# Fitting a minibinder to a DUF3037 protein

A phenylalanine on one of the target's strands lies at the centre of this site, surrounded by nonpolar binder side chains. The target is a DUF3037 domain-containing protein from Hyphomicrobiales, and its partner is a 92-residue minibinder. All structures and outcomes here come from computation, not measurement.

Target sequence: MKKHAVSYAIIRFQPHVETEEFANIGIVLVAPRISYLDFRLETRRLGRLTSFFDSVEATTIRSVLKSYNLELKRIRDLAGHNGSGQSRFEFELSDNAEHLFHALTKDREGVIRFSEIRFAMTDSPKAKLDELFDYYVRQNFAGSVYREGLLEKHVRGILKLRDIGRNLKPMEFTDGLYSAKFPFVEIVQDKPRKVLKPIYLGQDEPSRILEHGNKWLFTINRLKEKMPPDVVVAVEGPKDSAKRRQAFHEAVEQFRVNNIKVVDGRNENELIGAMER

Starting binder: GELKLVGEELNNDDLSKEEFVDMIKQLLESKIDKKMLEEALDFAEEFYKERDSGKNVEREFTAESKDKKVTIKAILFVFDGEKLYDIEIEVK

Backbone model:
């Protein structure tokens, strides 16, 4: 079985450069040895995008994405005729797909940006493209607030399927100067007994992972005297990058050394086990 | 000229030595000369052997020619029995 090395970049929508807020809207991928260049762009289900960037008119967003989709199709067509086929491109210029990929993903000014170039090994470049799109665009669409909301929704779904959520309510804790709301608080005889907080720790930079982890560590420690002692965080970490994985594990360790229980927010058995004790 | 690639972790310990070395070959064969490529592939093979150490490993490779310089920084991160490479390649 022959595997192909592919290079890829995440296509991002970033209308406000100064905020560093962006949404992942697509993937572009090249397998240069076989002159394969393809892309996938989210052009249809834009409700998340228009809600996230509510200062930008929806018609503008749709127009930008439609125009860029046409440009990506043109670039793919230019690359797809390379090699021994009927292409107008000469064979001694056989790097056409890779050159187009690098020209496309090189530094850009504007609202469409690209991540740094990444690579993978795959049996099927098309299947890898779909896998990357599903992971980065569908599952990890935008900034930490949105992604944390998706994790919370997932956790709620698991708890509902096991009928554990009947006694779980959102609750706010405060010490008078600092307040925070926790989405899953177990109430027994009108007293909070256990707290479950989903925390997304898969930000695209190691420092942002640590900052978000430290924020919730501070919050829980600050409100410790107002909260029940049984506090569980359900975390989701990054799937790639050794440096991001290292930051994630450091954040988890900081929760643990502060006597906060940590479970994998995507692991049903861990969630159920933590909530049924 | 400057190119920077970030490694992929989706293939934890699925790659054979030959597949890992071939991945590096496929990424670099169009960008550097044959001598530099052979040196990079030797580095990749030696780095692969270290993945079975059970410890985090960091290694760096550099090769130069008249008009090109390649740098490979390779990190093996091991957590809970999972192995993740983070490979940065720079061609100047």
């Amino acid at each position: 079985m022959k595997k192909h090395a592919v290079s890829y970049a995440i296509i991002r929508f970033q209308p406000h450069v100064e905020t560093e807020e962006f949404a992942n809207i697509g993937i572009v991928l090249v397998a240069p040895r076989i002159s394969y260049l393809d892309f996938r762009l989210e052009t249809r289900r834009l409700g998340r995008l228009t809600s996230f960037f509510d200062s930008v008119e929806a018609t503008t967003i749709r127009s930008v994405l439609k125009s860029y989709n046409l440009e990506l199709k043109r670039i793919r067509d230019l690359a797809g005729h390379n090699g021994s086929g009927q292409s107008r491109f000469e064979f001694e210029l056989s790097d056409n797909a890779e050159h187009l990929f690098h020209a496309l993903t090189k530094d850009r000014e504007g609202v469409i940006r690209f991540s740094e170039i990444r690579f993978a090994m795959t049996d099927s470049p098309k299947a890898k493209l779909d896998e990357l799109f599903d992971y980065y665009v569908r599952q990890n669409f935008a900034g930490s607030v949105y992604r944390e909301g998706l994790l919370e929704k997932h956790v709620r779904g698991i708890l509902k399927l096991r009928d554990i959520g009947r006694n779980l309510k959102p609750m706010e804790f405060t010490d008078g100067l600092y307040s925070a709301k926790f989405p899953f608080v177990e109430i027994v005889q009108d007293k909070p007994r256990k707290v479950l907080k989903p925390i997304y720790l898969g930000q695209d930079e190691p420092s942002r992972i640590l900052e978000h982890g430290n924020k919730w560590l501070f919050t829980i420690n600050r409100l410790k005297e107002k909260m029940p002692p049984d506090v569980v965080v359900a975390v989701e970490g990054p799937k790639d990058s050794a440096k991001r994985r290292q930051a994630f594990h450091e954040a988890v360790e900081q929760f643990r050394v502060n006597n906060i229980k940590v479970v994998d927010g995507r692991n049903e058995n861990e969630l159920i086990g933590a909530m049924e004790r | 000229g400057e190119l920077k690639l970030v490694g992929e972790e989706l293939n934890n310990d699925d790659l054979s030595k030959e597949e890992f070395v071939d991945m590096i070959k496929q990424l670099l064969e169009s960008k550097i000369d044959k001598k530099m490529l052979e040196e990079a592939l030797d580095f990749a093979e030696e780095f692969y052997k270290e993945r079975d150490s059970g410890k985090n490993v960091e290694r760096e490779f550099t090769a130069e020619s008249k008009d090109k310089k390649v740098t490979i920084k390779a990190i093996l991160f091991v957590f809970d029995g999972e192995k993740l490479y983070d490979i940065e390649i720079e061609v100047k």

The binder's first strand pairs with the backbone of target I117 and F119, that central phenylalanine. Its first helix covers target A5 and R33, while its third and fourth strands meet the target helix bearing R245 and H249.

Each candidate makes replacements in the running best, and these carry forward only if predicted binding improves.

## Around the central phenylalanine

Problem: What does E9P/E19R/D22T/I89V do to the starting binder?

Solution: Predicted affinity falls sharply, and no reliable pose emerges. In the first helix, D22T removes a salt bridge to target R33, and E19R may repel target K3. I89V shortens a side chain touching target F119. Any of these could contribute.

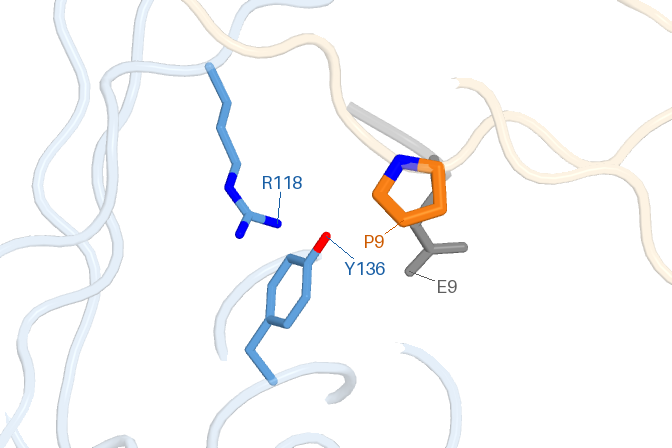
E9P with target R118 and Y136 in blue, the old side chain in gray and the new in orange, with the old binder overlaid on the new pose. Only one of the repeated predictions is pictured each time, with dashes for its possible hydrogen bonds; the text follows the consensus of the predictions, so the two can differ.

Problem: How does K4Y/L27Y fare?

Solution: It is predicted to bind far more weakly, with its placement uncertain. Binder K4 only grazes target I117, but L27 nestles against target A5 and F119, where tyrosine may be too bulky.

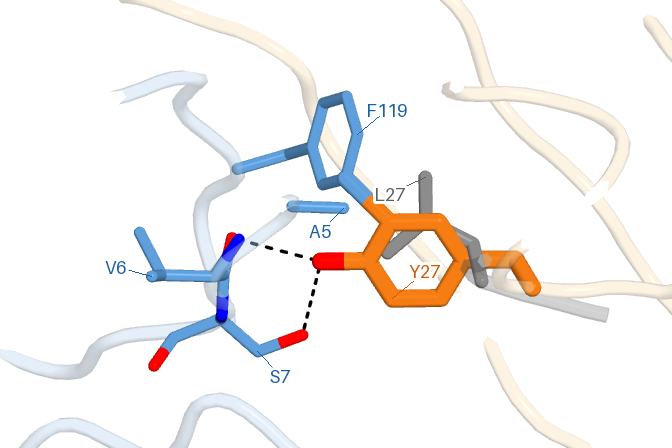
L27Y with target A5, V6, S7 and F119.

Problem: What follows from L3F/E29L/F77W/E88G?

Solution: Predicted binding is reduced, and the pose is unresolved. Binder E29 and E88 give up the charges that pair with target R33 and K243, while larger side chains replace those touching target H102 and H249. These effects cannot be separated.

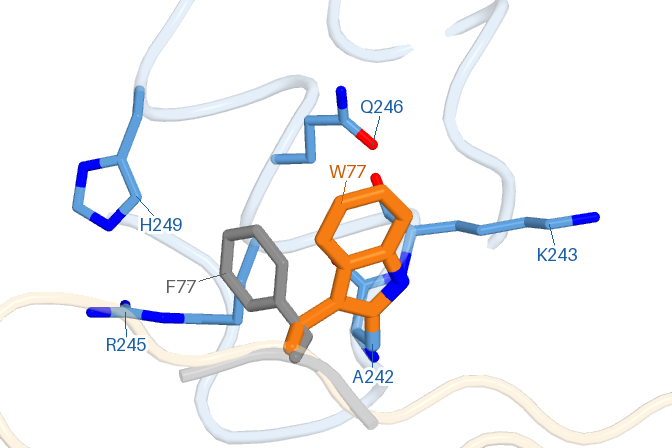
F77W with target A242, R245, Q246 and H249.

Problem: Does G7Y/L10K/Q26Y/L84R help or hurt?

Solution: Predicted affinity drops steeply, leaving no dependable pose. Binder Q26 loses the amide that hydrogen-bonds to the backbone of target K3 and A5. L84R may also bring positive charge too near target R245.

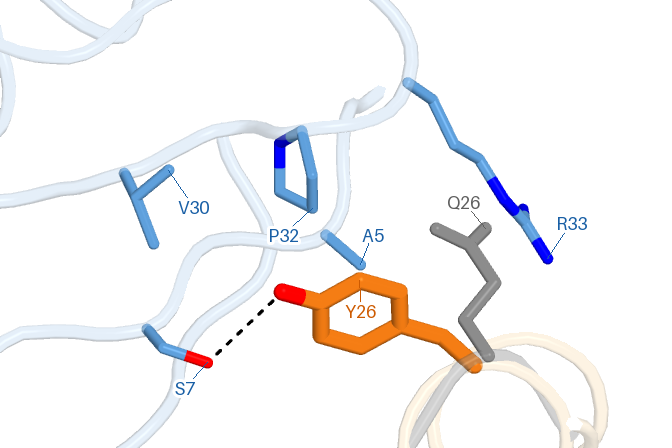
Q26Y, overlaid on the new pose, with target A5, P32 and R33.

## The first helix and the surrounding scaffold

Problem: What is the effect of F47I/D80N?

Solution: Predicted binding is improved, making this the running best. Neither position, in the binder's second helix and a loop, touches the target steadily before or after, so contacts do not explain the gain.

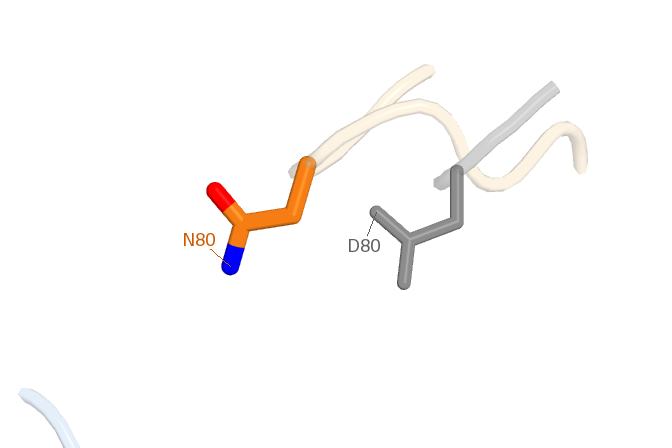
D80N, overlaid on the new pose, with no target residue close enough to draw.

Problem: How does E19T/D22T/F79L/E88D compare?

Solution: It is predicted to bind much more weakly and cannot be placed reliably. The threonines cannot keep the salt bridges to target K3 and R33. The shorter binder L79 and D88 may also reach target H249 and K243 less well.

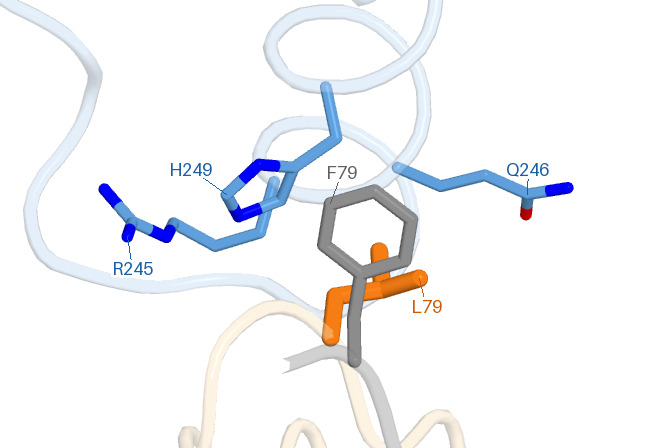
F79L with target R245, Q246 and H249.

Problem: What happens with Q26N alone?

Solution: Predicted affinity falls sharply, and the pose becomes uncertain. Asparagine keeps the amide but is one carbon shorter. Binder Q26 therefore probably needs its full reach to hydrogen-bond with the backbone of target K3 and A5 while lying against target H4 and R33.

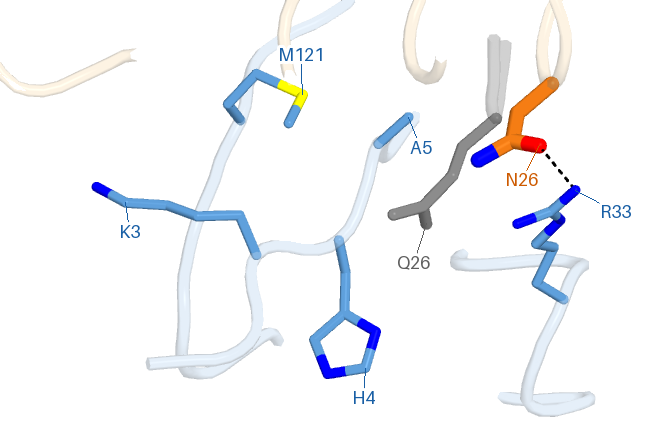
Q26N with target K3, H4, A5 and R33.

Problem: Where does K4F/N11D lead?

Solution: Predicted binding is reduced. Binder position 4 now brushes target H102 instead of E116 and I117, and position 11 still has no steady contact. The pose shifts, parting binder L5 from target I117 and binder M23 from target F119, which may explain the decline.

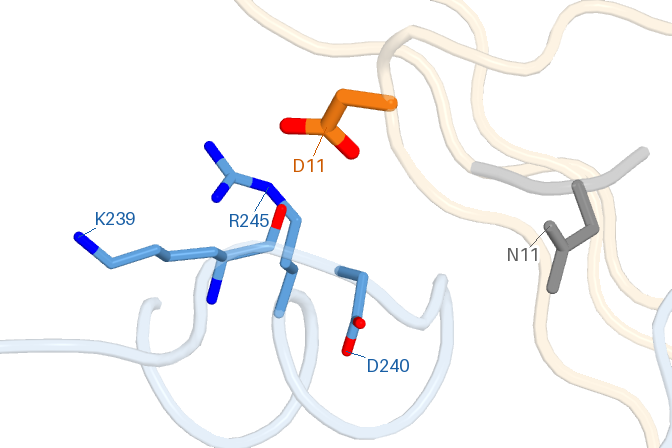
N11D, overlaid on the new pose, with target K239, D240 and R245.

## The nonpolar centre

Problem: What does M23F change?

Solution: Predicted affinity falls. The ring keeps this helix position's contacts with target F119 and M121 and adds A5 and A120, while binder E19 leaves target K3. Despite the ring's wider contact, flexible methionine may fit this surface better.

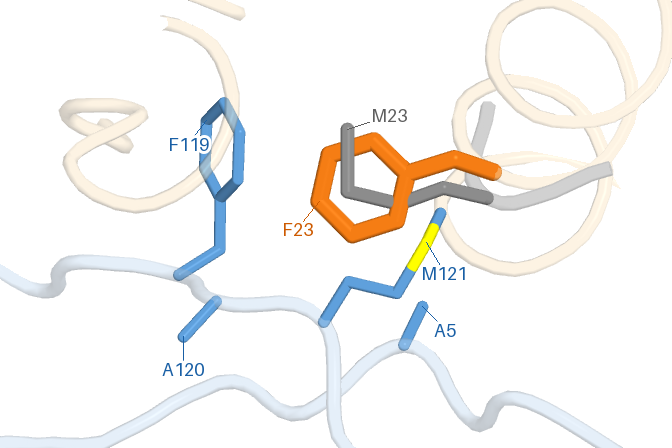
M23F with target A5, F119, A120 and M121.

Problem: What does L5M change?

Solution: Predicted affinity rises, and M5 joins the running best. Like leucine, it rests against target I117 and F119. Elsewhere, binder L84 meets target S241, and binder E9 gains a hydrogen bond to target Y136, though it nears the like-charged D240. An unbranched side chain may let the first strand settle more comfortably.

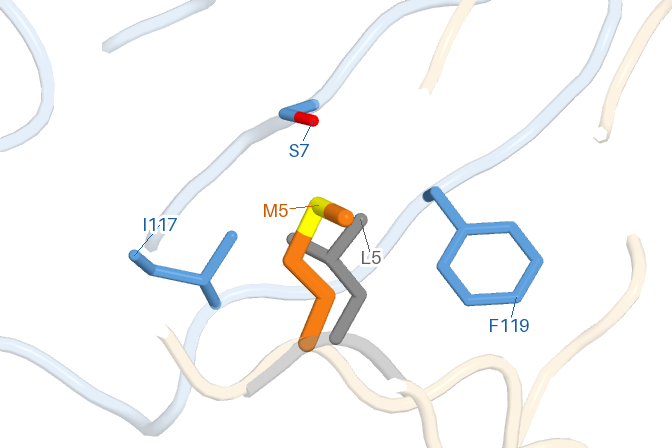
L5M with target S7, I117 and F119.

Problem: How does E8Q/M23W/S30T/F77I fare?

Solution: Predicted binding is greatly reduced. Binder W23 touches target A5 in place of A120, T30 loses serine's hydrogen bond to target E98, and I77 retains only target Q246. A poor fit for rings at position 23 would agree with M23F, but tryptophan's role is not isolated.

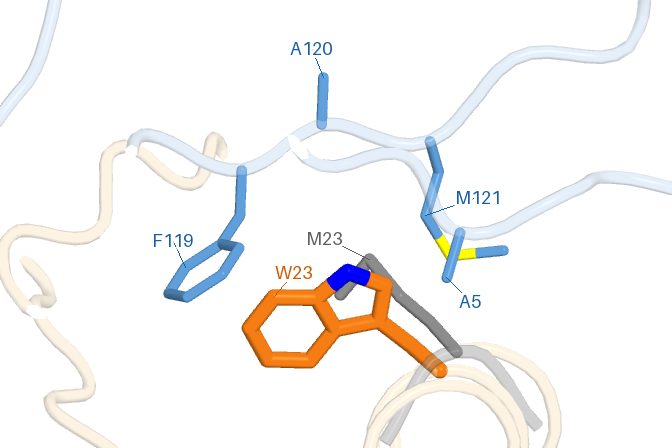
M23W with target A5, F119, A120 and M121.

Problem: Does L27F/F79S help or hurt?

Solution: This candidate is predicted to bind far more weakly. Binder F27 adds target V6 to its contacts with A5 and F119, but binder M23 loses target A120, suggesting crowding. The small binder S79 also gives up most of the contact with target H249.

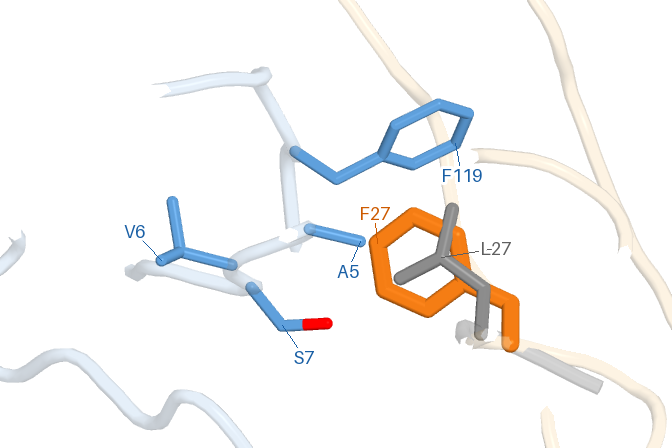
L27F with target A5, V6, S7 and F119.

Problem: What follows from L10Y/I89W?

Solution: Predicted affinity drops steeply. Binder Y10 hydrogen-bonds to target E131 and lies against L132 and Y135. However, both replaced positions leave target F119, and binder V6 loses its backbone hydrogen bond to it. The new contacts apparently cannot compensate for a loosened centre.

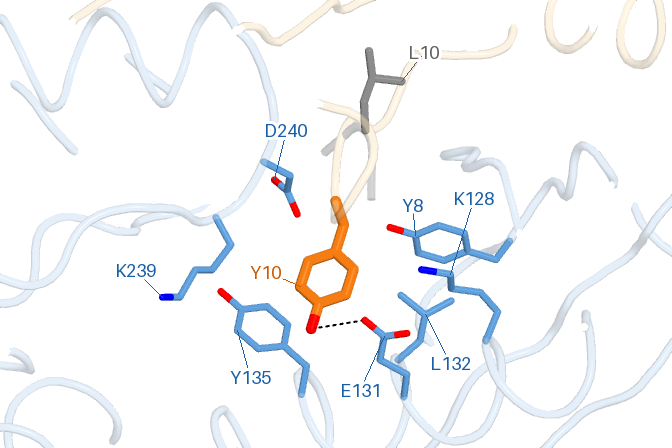
L10Y with target E131, L132 and Y135.

Problem: What is the effect of G7F/E19Q?

Solution: Predicted binding is reduced. Binder F7 covers more of target F119 than glycine does, and Q19 still touches target K3. The cost may lie elsewhere, as the hydrogen bond to target Y136 and the salt bridge to target K243 disappear.

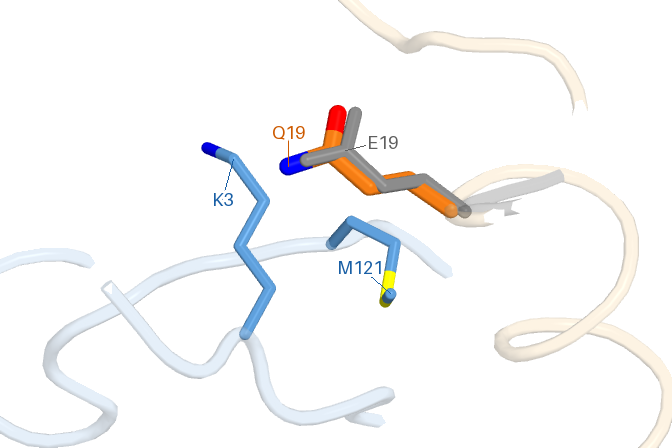
E19Q with target K3 and M121.

## The flanks of the site

Problem: How does L15I/I75K/F77E/V91I compare?

Solution: It is predicted to bind more tightly and becomes the running best. None of the new side chains contacts the target steadily: position 15 releases target M121, and positions 75 and 77 release the target helix. In the shifted pose, binder E9 trades target Y136 for A120 and a hydrogen bond to the M121 backbone, escaping the like-charged D240. Binder M23 also gains target A5. This reseating may explain the gain, though no single replacement can be credited.

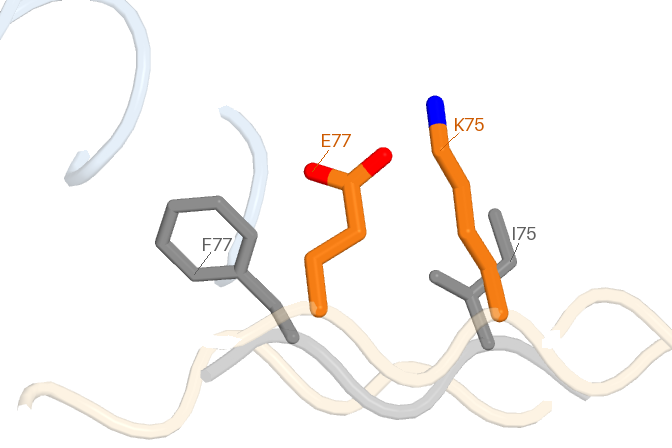
F77E and I75K, overlaid on the new pose, with no target residue close enough to draw.

Problem: What happens with D22W/E82L?

Solution: Predicted affinity falls sharply, with no trustworthy pose. Nonpolar side chains replace acids that form salt bridges to target R33 and R245, plausibly loosening both flanks at once.

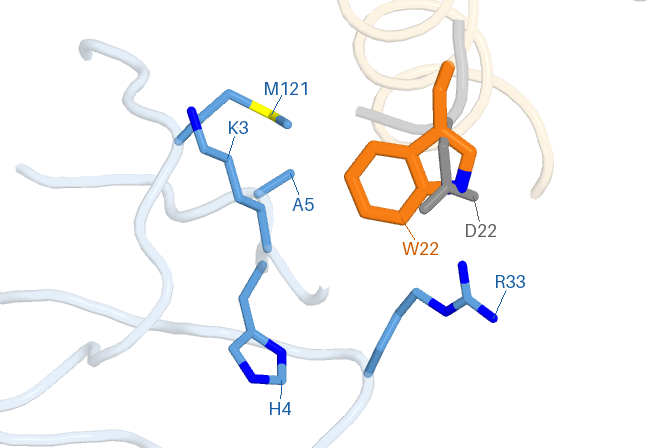
D22W with target K3, H4 and R33.

Problem: Where does N11E/S30E/F79S/L84Q lead?

Solution: Predicted binding is greatly reduced. The pose shifts, and the contacts of binder S30 with target E98, binder F79 with target H249, and binder E9 with target M121 all vanish. Repulsion between binder E30 and target E98 may contribute.

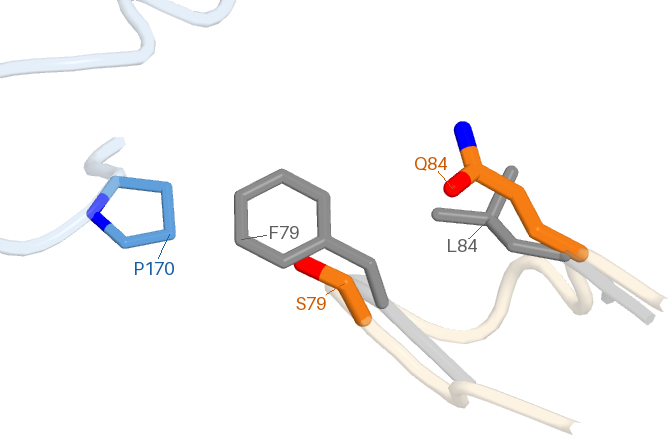
F79S and L84Q, overlaid on the new pose, with target P170.

## The whole interface

The best design overall carries L5M/L15I/F47I/I75K/F77E/D80N/V91I and is predicted to bind far more tightly than the start.

Final sequence: GELKMVGEELNNDDISKEEFVDMIKQLLESKIDKKMLEEALDFAEEIYKERDSGKNVEREFTAESKDKKVTIKAKLEVFNGEKLYDIEIEIK

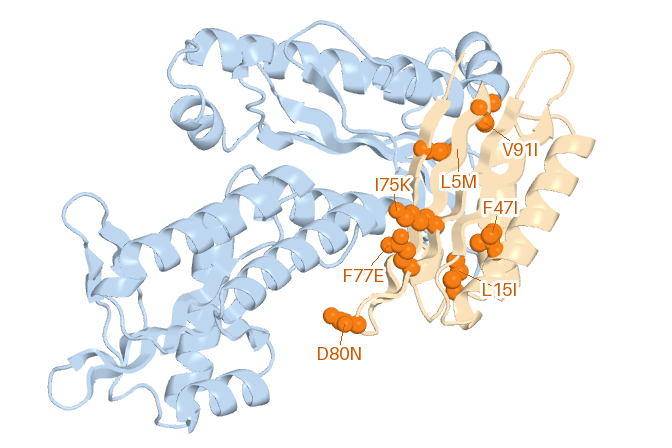
The final complex, with the target pale blue, the binder pale orange and side chains that differ from the start as orange spheres.

The predictions favor surrounding target F119 with nonpolar, nonaromatic side chains, here binder M5, M23, L27, I87 and I89, while V6 maintains the strand pairing. Single replacements give the clearest preferences: methionine over leucine at 5, methionine over phenylalanine at 23, and glutamine over asparagine at 26.

Combined replacements suggest, less firmly, keeping acids at binder 22 and 29 for target R33 and at 82 for target R245, along with serine at 30 for target E98 and phenylalanine at 79 for target H249. Binder positions 75 and 77 need not be nonpolar. The predictions argue against shortening binder Q26, removing the acids that face the target's arginines, or crowding the centre with rings, even when they add contacts.